The starting design was an 80-residue minibinder that laid its second and fourth helices against HisH, a subunit of imidazole glycerol phosphate synthase. All structures were modelled, and each edit's effect on binding was computed rather than measured.

Target sequence: MITIVDYGMGNLGSIRNMLTKIGAASEISSDPRAVMAAQKLILPGVGAFDAGMQSLERNGLRSVLDERVLGARVPTLGICLGMQLMTRHSAEGDRAGLGWIDAQVLRFEPGDAGLKVPHMGWNLVAPARPDALLENLPEQSRFYFVHSYYVACADRNDVLLTTSYGRQFDSGLHRDNVWGVQFHPEKSHKFGMQLLTNFANGCV

Starting binder: NKEEKLSKLIDKIFDILEKVLKKYPDDEIILHQVADILNDLVFNVDSKKLKEKVKKFLYKQLKKYPDFKDFAYLIEHAND

On binder helix 2, His32 touched target Met120, Asp36 and Asp40 formed salt bridges with target Lys187, and Asn39 hydrogen-bonded to that lysine's backbone and to target His189. Binder Phe43 lay among target Met18, Lys21, His189 and Met193. On helix 4, Asp70, Tyr73 and Leu74 gathered around target Trp122, while His77 and the terminal Asp80 met the target stretch from His189 to Phe191. Each candidate was made by editing the best binder so far, called the parent sequence.

Changing aspartate 40 to asparagine and tyrosine 73 to tryptophan left the ranking about level. The larger ring reached target His189 and Phe191, but the neutral amide gave up the salt bridge to target Lys187. Gain and loss may have cancelled.

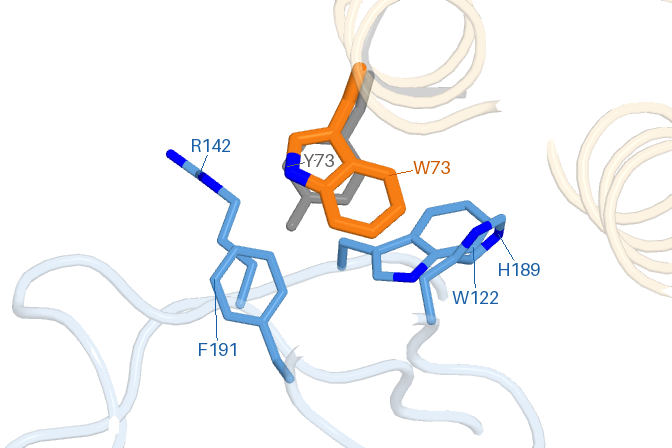
Tyrosine 73 to tryptophan beside target Trp122, Arg142, His189 and Phe191, with the old side chain gray, the new orange and the target blue. Here and below, any dashes link polar atoms that lie close in one sampled model; the description keeps to bonds found in a majority of the models.

Glutamate 28 to aspartate with tyrosine 73 to asparagine also made little predicted difference. Asp28 paired with target Lys116 and Asn73 hydrogen-bonded to target Arg142, perhaps offset by losses that included binder Leu74's contact with target Trp122.

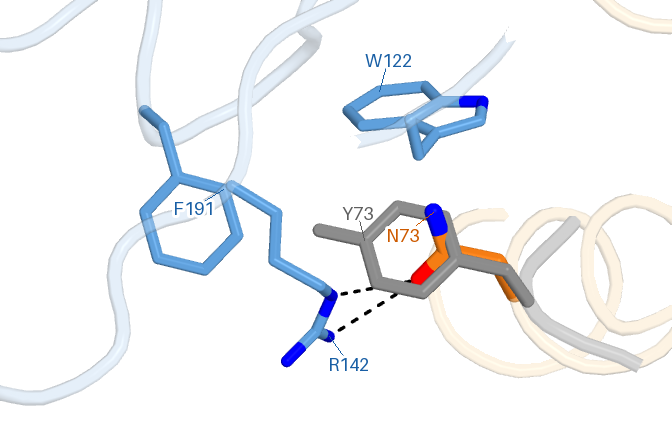
Tyrosine 73 to asparagine near target Trp122, Arg142 and Phe191.

Histidine 77 to methionine was predicted to boost binding, and this candidate became the parent sequence. A backbone hydrogen bond to target His189 disappeared, but the flexible, nonpolar side chain settled against target His189 and Phe191, which plausibly suited those rings. Binder Val42 also reached His189, and Asp80 gained a salt bridge to target Lys190.

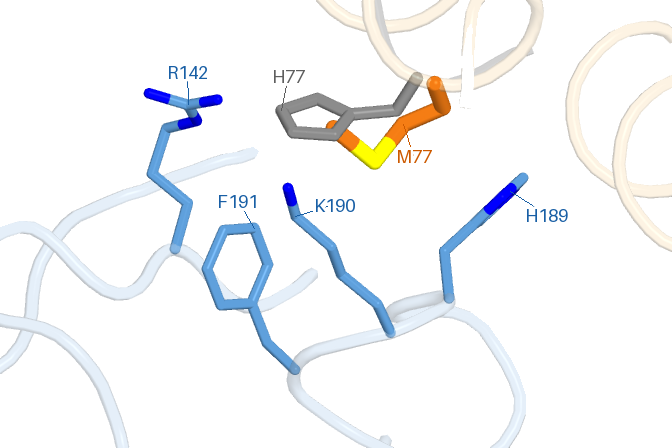
Histidine 77 to methionine beside target His189 and Phe191.

The candidate combining aspartate 70 to proline with methionine 77 to aspartate ranked lower. Pro70 still touched target Trp122, while Asp77 left target Phe191 and paired with target Arg142. The salt bridge apparently could not repay lost nonpolar contact, proline's strain on the helix, or both.

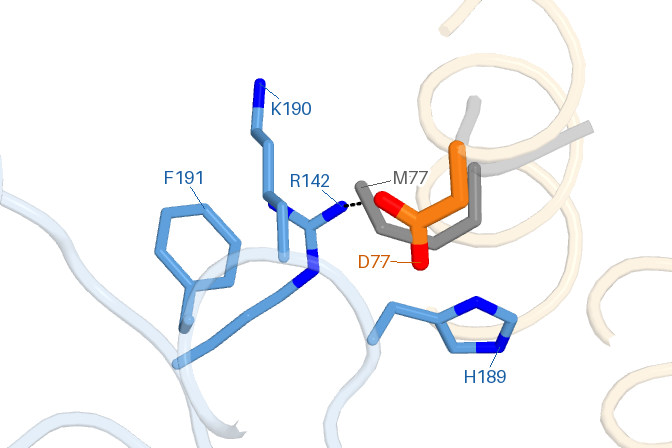
Methionine 77 to aspartate near target Arg142, His189 and Phe191.

Aspartate 40 to proline with asparagine 44 to leucine was computed to be strongly unfavorable. Neither new residue held a lasting contact, and position 40 lost its salt bridge to target Lys187. Proline, lacking a backbone amide hydrogen, may also have disturbed helix 2.

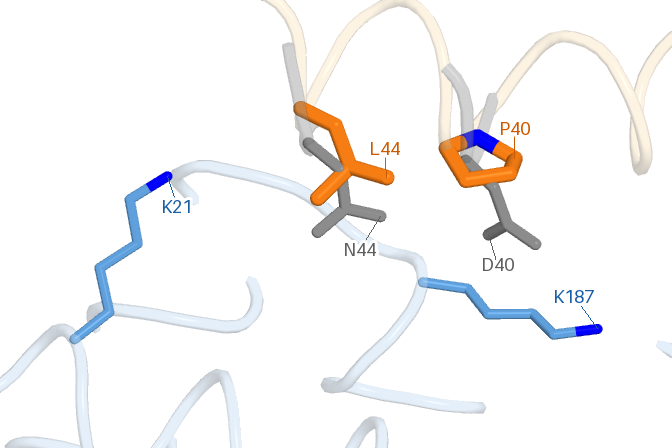
Aspartate 40 to proline and asparagine 44 to leucine, with target Lys21 and Lys187.

Together, aspartate 40 to valine and phenylalanine 43 to glutamate were predicted to diminish binding. Glu43 made polar bonds to target Lys21 and His189 but left target Met18 and Met193, and Val40 could not pair with target Lys187. Either edit could have been responsible.

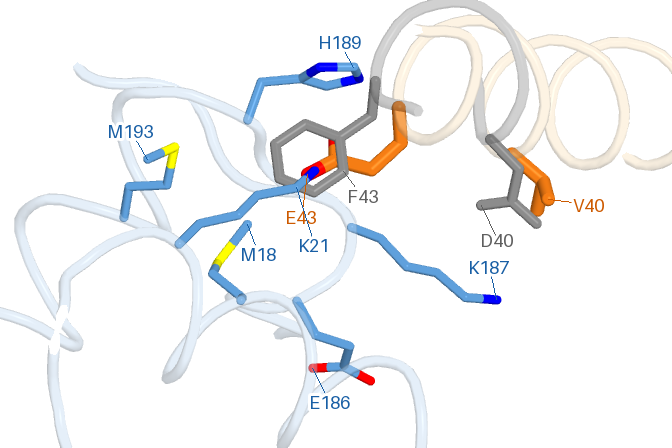
Aspartate 40 to valine and phenylalanine 43 to glutamate among target Met18, Lys21, Lys187 and His189.

A lower ranking followed tyrosine 73 to aspartate with aspartate 80 to alanine. Asp73 formed a salt bridge with target Arg142, but Ala80 lost the one to target Lys190, and binder Asp70 slipped off target Trp122. The losses seemingly outweighed the gain.

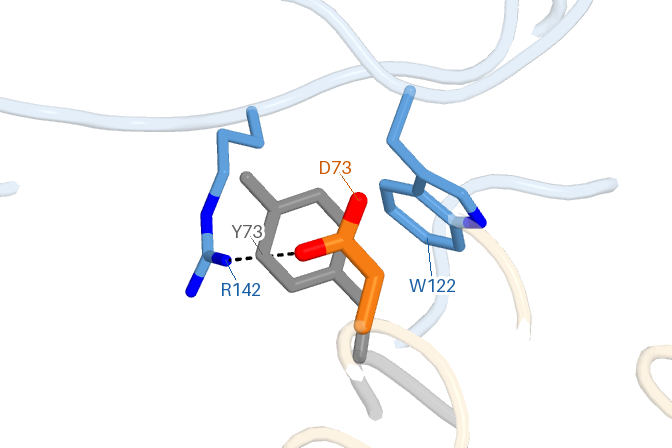
Tyrosine 73 to aspartate beside target Trp122 and Arg142.

With asparagine 39 to glutamate and aspartate 80 to serine, the candidate ranked far lower. It could not be placed reliably on the target, so its contacts were unknown. One possible cause was that glutamate's charged side chain cannot donate a hydrogen bond to the backbone of target Lys187, as an amide can.

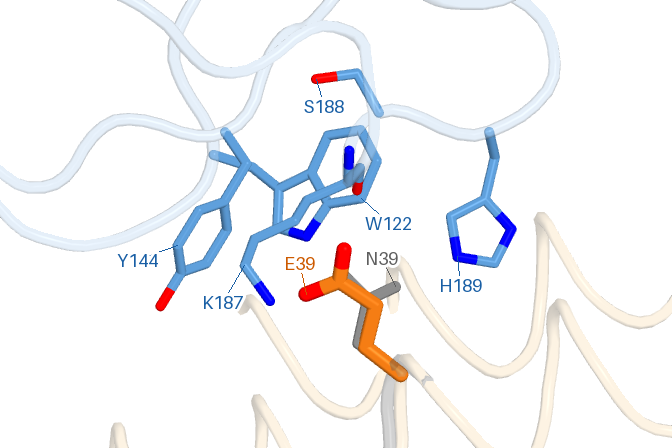
Asparagine 39 to glutamate, superimposed on the parent's pose, near target Lys187 and His189.

Glutamate 28 to glutamine plus methionine 77 to glycine was predicted to diminish binding sharply. Gln28 lost the salt bridge that Glu28 made with target Lys116 in this parent sequence. Gly77 had no side chain to cover target Phe191, and its flexibility may have loosened helix 4.

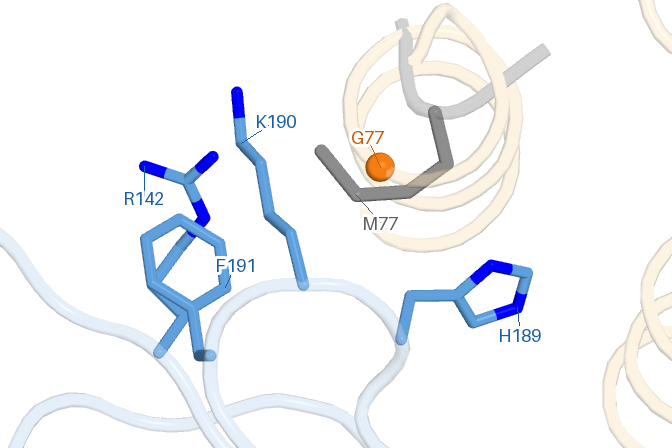
Methionine 77 to glycine near target His189, Lys190 and Phe191.

Editing aspartate 70 to histidine and tyrosine 73 to tryptophan gave a much lower ranking. The contacts offered little explanation: His70 gained a hydrogen bond to the backbone of target Trp122, and Trp73 kept tyrosine's partners. Tryptophan's earlier appearance in a neutral pair cast suspicion on position 70, without proof.

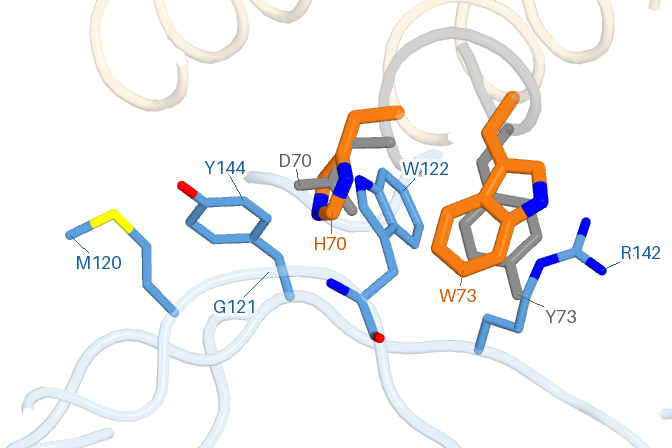
Aspartate 70 to histidine and tyrosine 73 to tryptophan around target Gly121, Trp122 and Arg142.

On its own, aspartate 70 to glutamine was computed to be unfavorable. Gln70 bonded to the backbone of target Trp122 instead of resting against that residue. Across the interface, binder Asn39 lost its hydrogen bond to target His189 and Val42 drew away, suggesting that the longer side chain shifted the binder's seating.

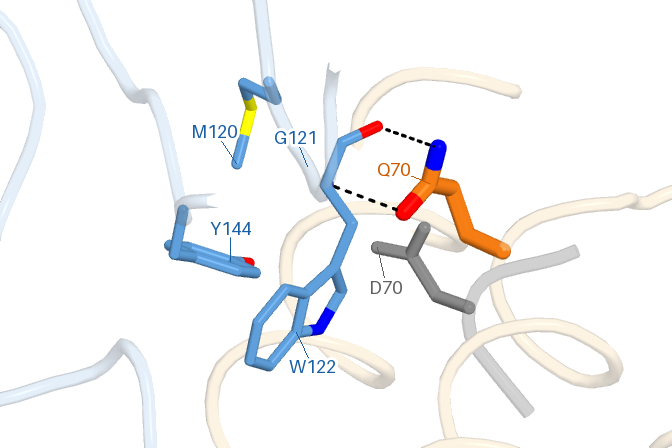
Aspartate 70 to glutamine beside target Gly121 and Trp122.

Glutamate 28 to lysine with methionine 77 to phenylalanine roughly preserved predicted binding, and the parent sequence stood. Lys28 forfeited the pairing with target Lys116, while Phe77 spanned target Trp122, His189 and Phe191. This patch appeared to accept another large hydrophobic residue.

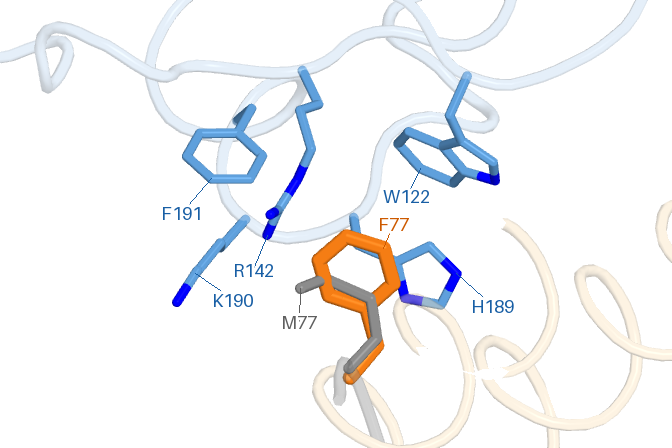
Methionine 77 to phenylalanine among target Trp122, His189 and Phe191.

The single edit of asparagine 39 to glutamine ranked lower. The amide still bonded to the backbone of target Lys187 but exchanged target His189 for Trp122, and binder Val42 and Phe43 lost contacts. Since glutamine is just one methylene longer, reach seemed to matter as well as chemistry.

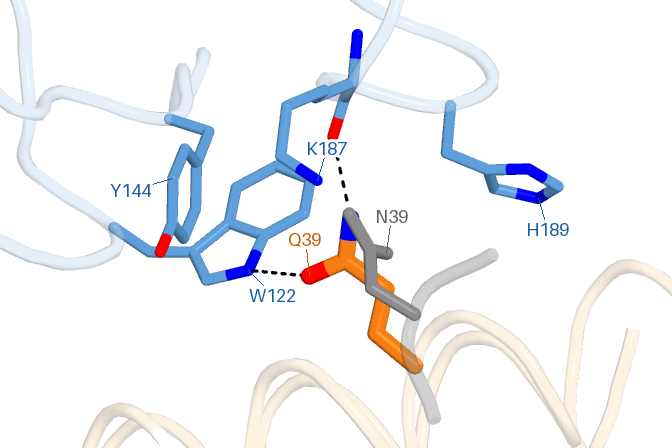
Asparagine 39 to glutamine near target Trp122, Lys187 and His189.

Asparagine 39 to tyrosine alongside aspartate 80 to glutamine was computed to be highly unfavorable. The ring touched target Trp122, Lys187 and His189 and Tyr39 bonded to the His189 backbone, but asparagine's original bonds were gone, and binder Val42 and Phe43 again lost contacts, possibly through crowding. Gln80 held target Lys190 by a hydrogen bond in place of a salt bridge.

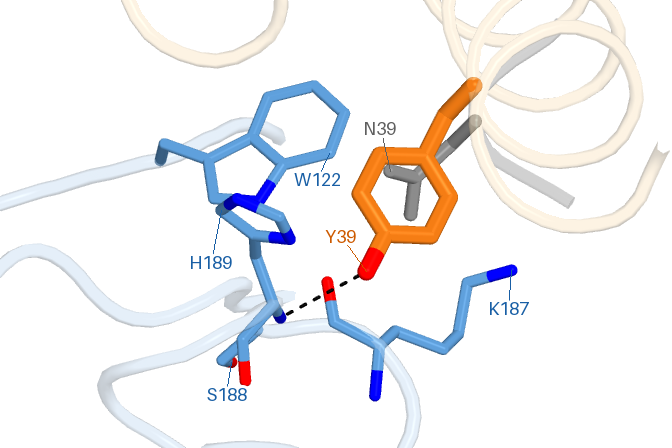
Asparagine 39 to tyrosine among target Trp122, Lys187 and His189.

Predicted binding fell steeply with aspartate 40 to glutamine and tyrosine 73 to lysine. Both edits plausibly worsened the electrostatics: Gln40 removed a negative partner for target Lys187, and Lys73 brought positive charge close to target Arg142.

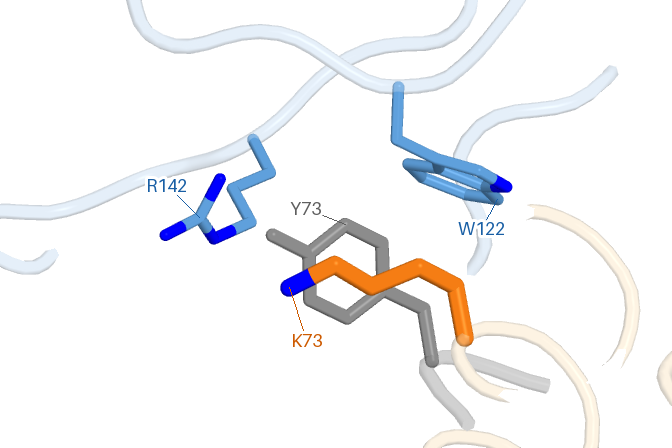
Tyrosine 73 to lysine beside target Trp122 and Arg142.

Asparagine 44 to arginine ranked on a par with the parent sequence and was not kept. Asn44 had only grazed target Lys21, and Arg44 found no stable partner, as might be expected at an interface's margin.

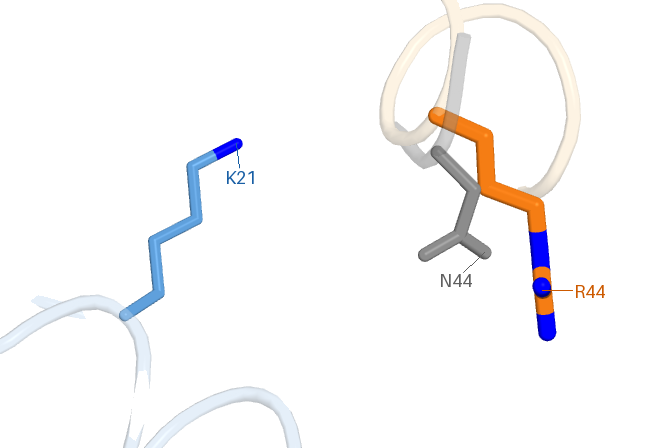
Asparagine 44 to arginine near target Lys21.

Glutamate 28 to tyrosine with phenylalanine 43 to glycine was predicted to boost binding, and both edits were carried forward. In place of a salt bridge, Tyr28 lay against target Lys116 and Met120 and hydrogen-bonded to target Tyr165 and the backbones of Pro118 and Met120. Gly43 surrendered nearly all of phenylalanine's contacts. Tyrosine's fit against these loops was the likelier benefit, though neither edit was tested alone.

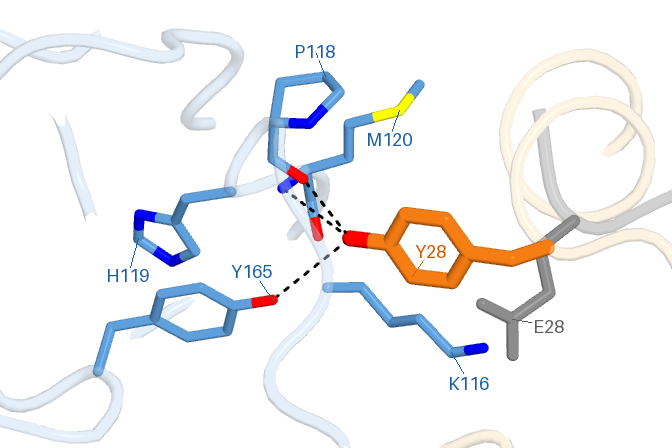
Glutamate 28 to tyrosine among target Lys116, Pro118, Met120 and Tyr165.

Asparagine 44 to aspartate with tyrosine 73 to isoleucine ranked higher and became the parent sequence. Ile73 stayed against target Trp122 but released target Arg142, Asp44 had no steady partner, and binder Asp36 gained contact with target Tyr144. These contacts did not clearly explain the gain. A compact hydrophobe may have suited the tryptophan, or added negative charge the lysine-rich site.

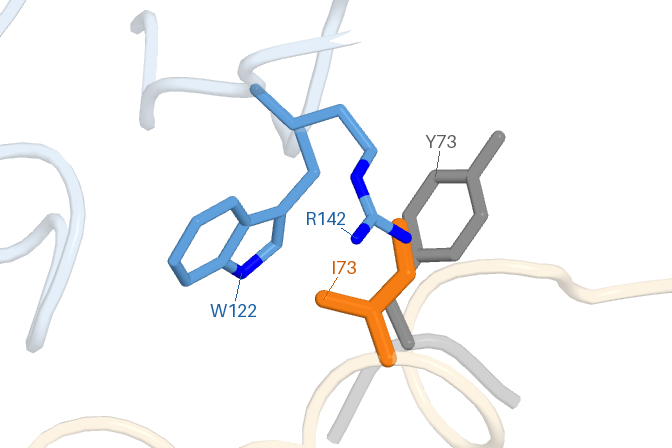
Tyrosine 73 to isoleucine beside target Trp122 and Arg142.

That candidate was the best overall. Carrying Tyr28, Gly43, Asp44, Ile73 and Met77, it ranked far above the starting design, and its interface was predicted with confidence.

Final binder: NKEEKLSKLIDKIFDILEKVLKKYPDDYIILHQVADILNDLVGDVDSKKLKEKVKKFLYKQLKKYPDFKDFAILIEMAND

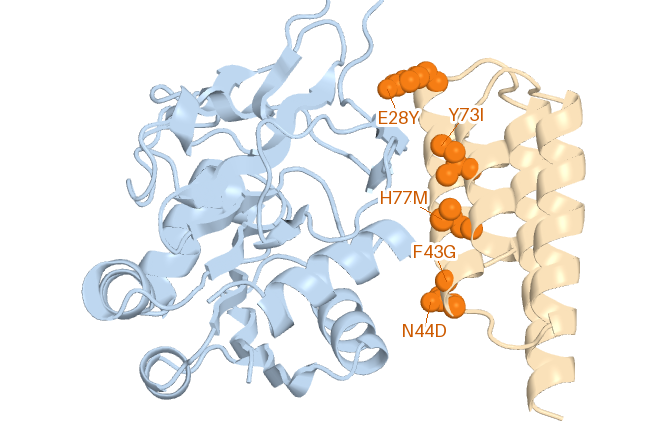
The final complex, with the target pale blue, the binder pale orange and side chains that differ from the start as orange spheres.

The predictions favored a binder that covered the target's Trp122, His189 and Phe191 with nonpolar side chains and met the surrounding positive charges with acids. On helix 4, that meant Ile73, Leu74 and a large hydrophobe such as methionine at 77, with aspartate retained at 70. Glu76 paired with target Arg142, and the terminal Asp80 with target Lys190. On helix 2, they favored Tyr28 against the target loop around Pro118, Asp36 and Asp40 facing target Lys187, and the short amide of Asn39 linking that lysine's backbone to target His189. Position 43 could do without its ring, at least alongside Tyr28, and position 44 needed no direct contact.

They disfavored longer side chains at binder positions 39 and 70 and, on the evidence of paired edits, proline in the contact helices, charge at 73, and glycine or aspartate at 77. A new hydrogen bond or salt bridge often failed to improve predicted binding when it displaced existing contacts.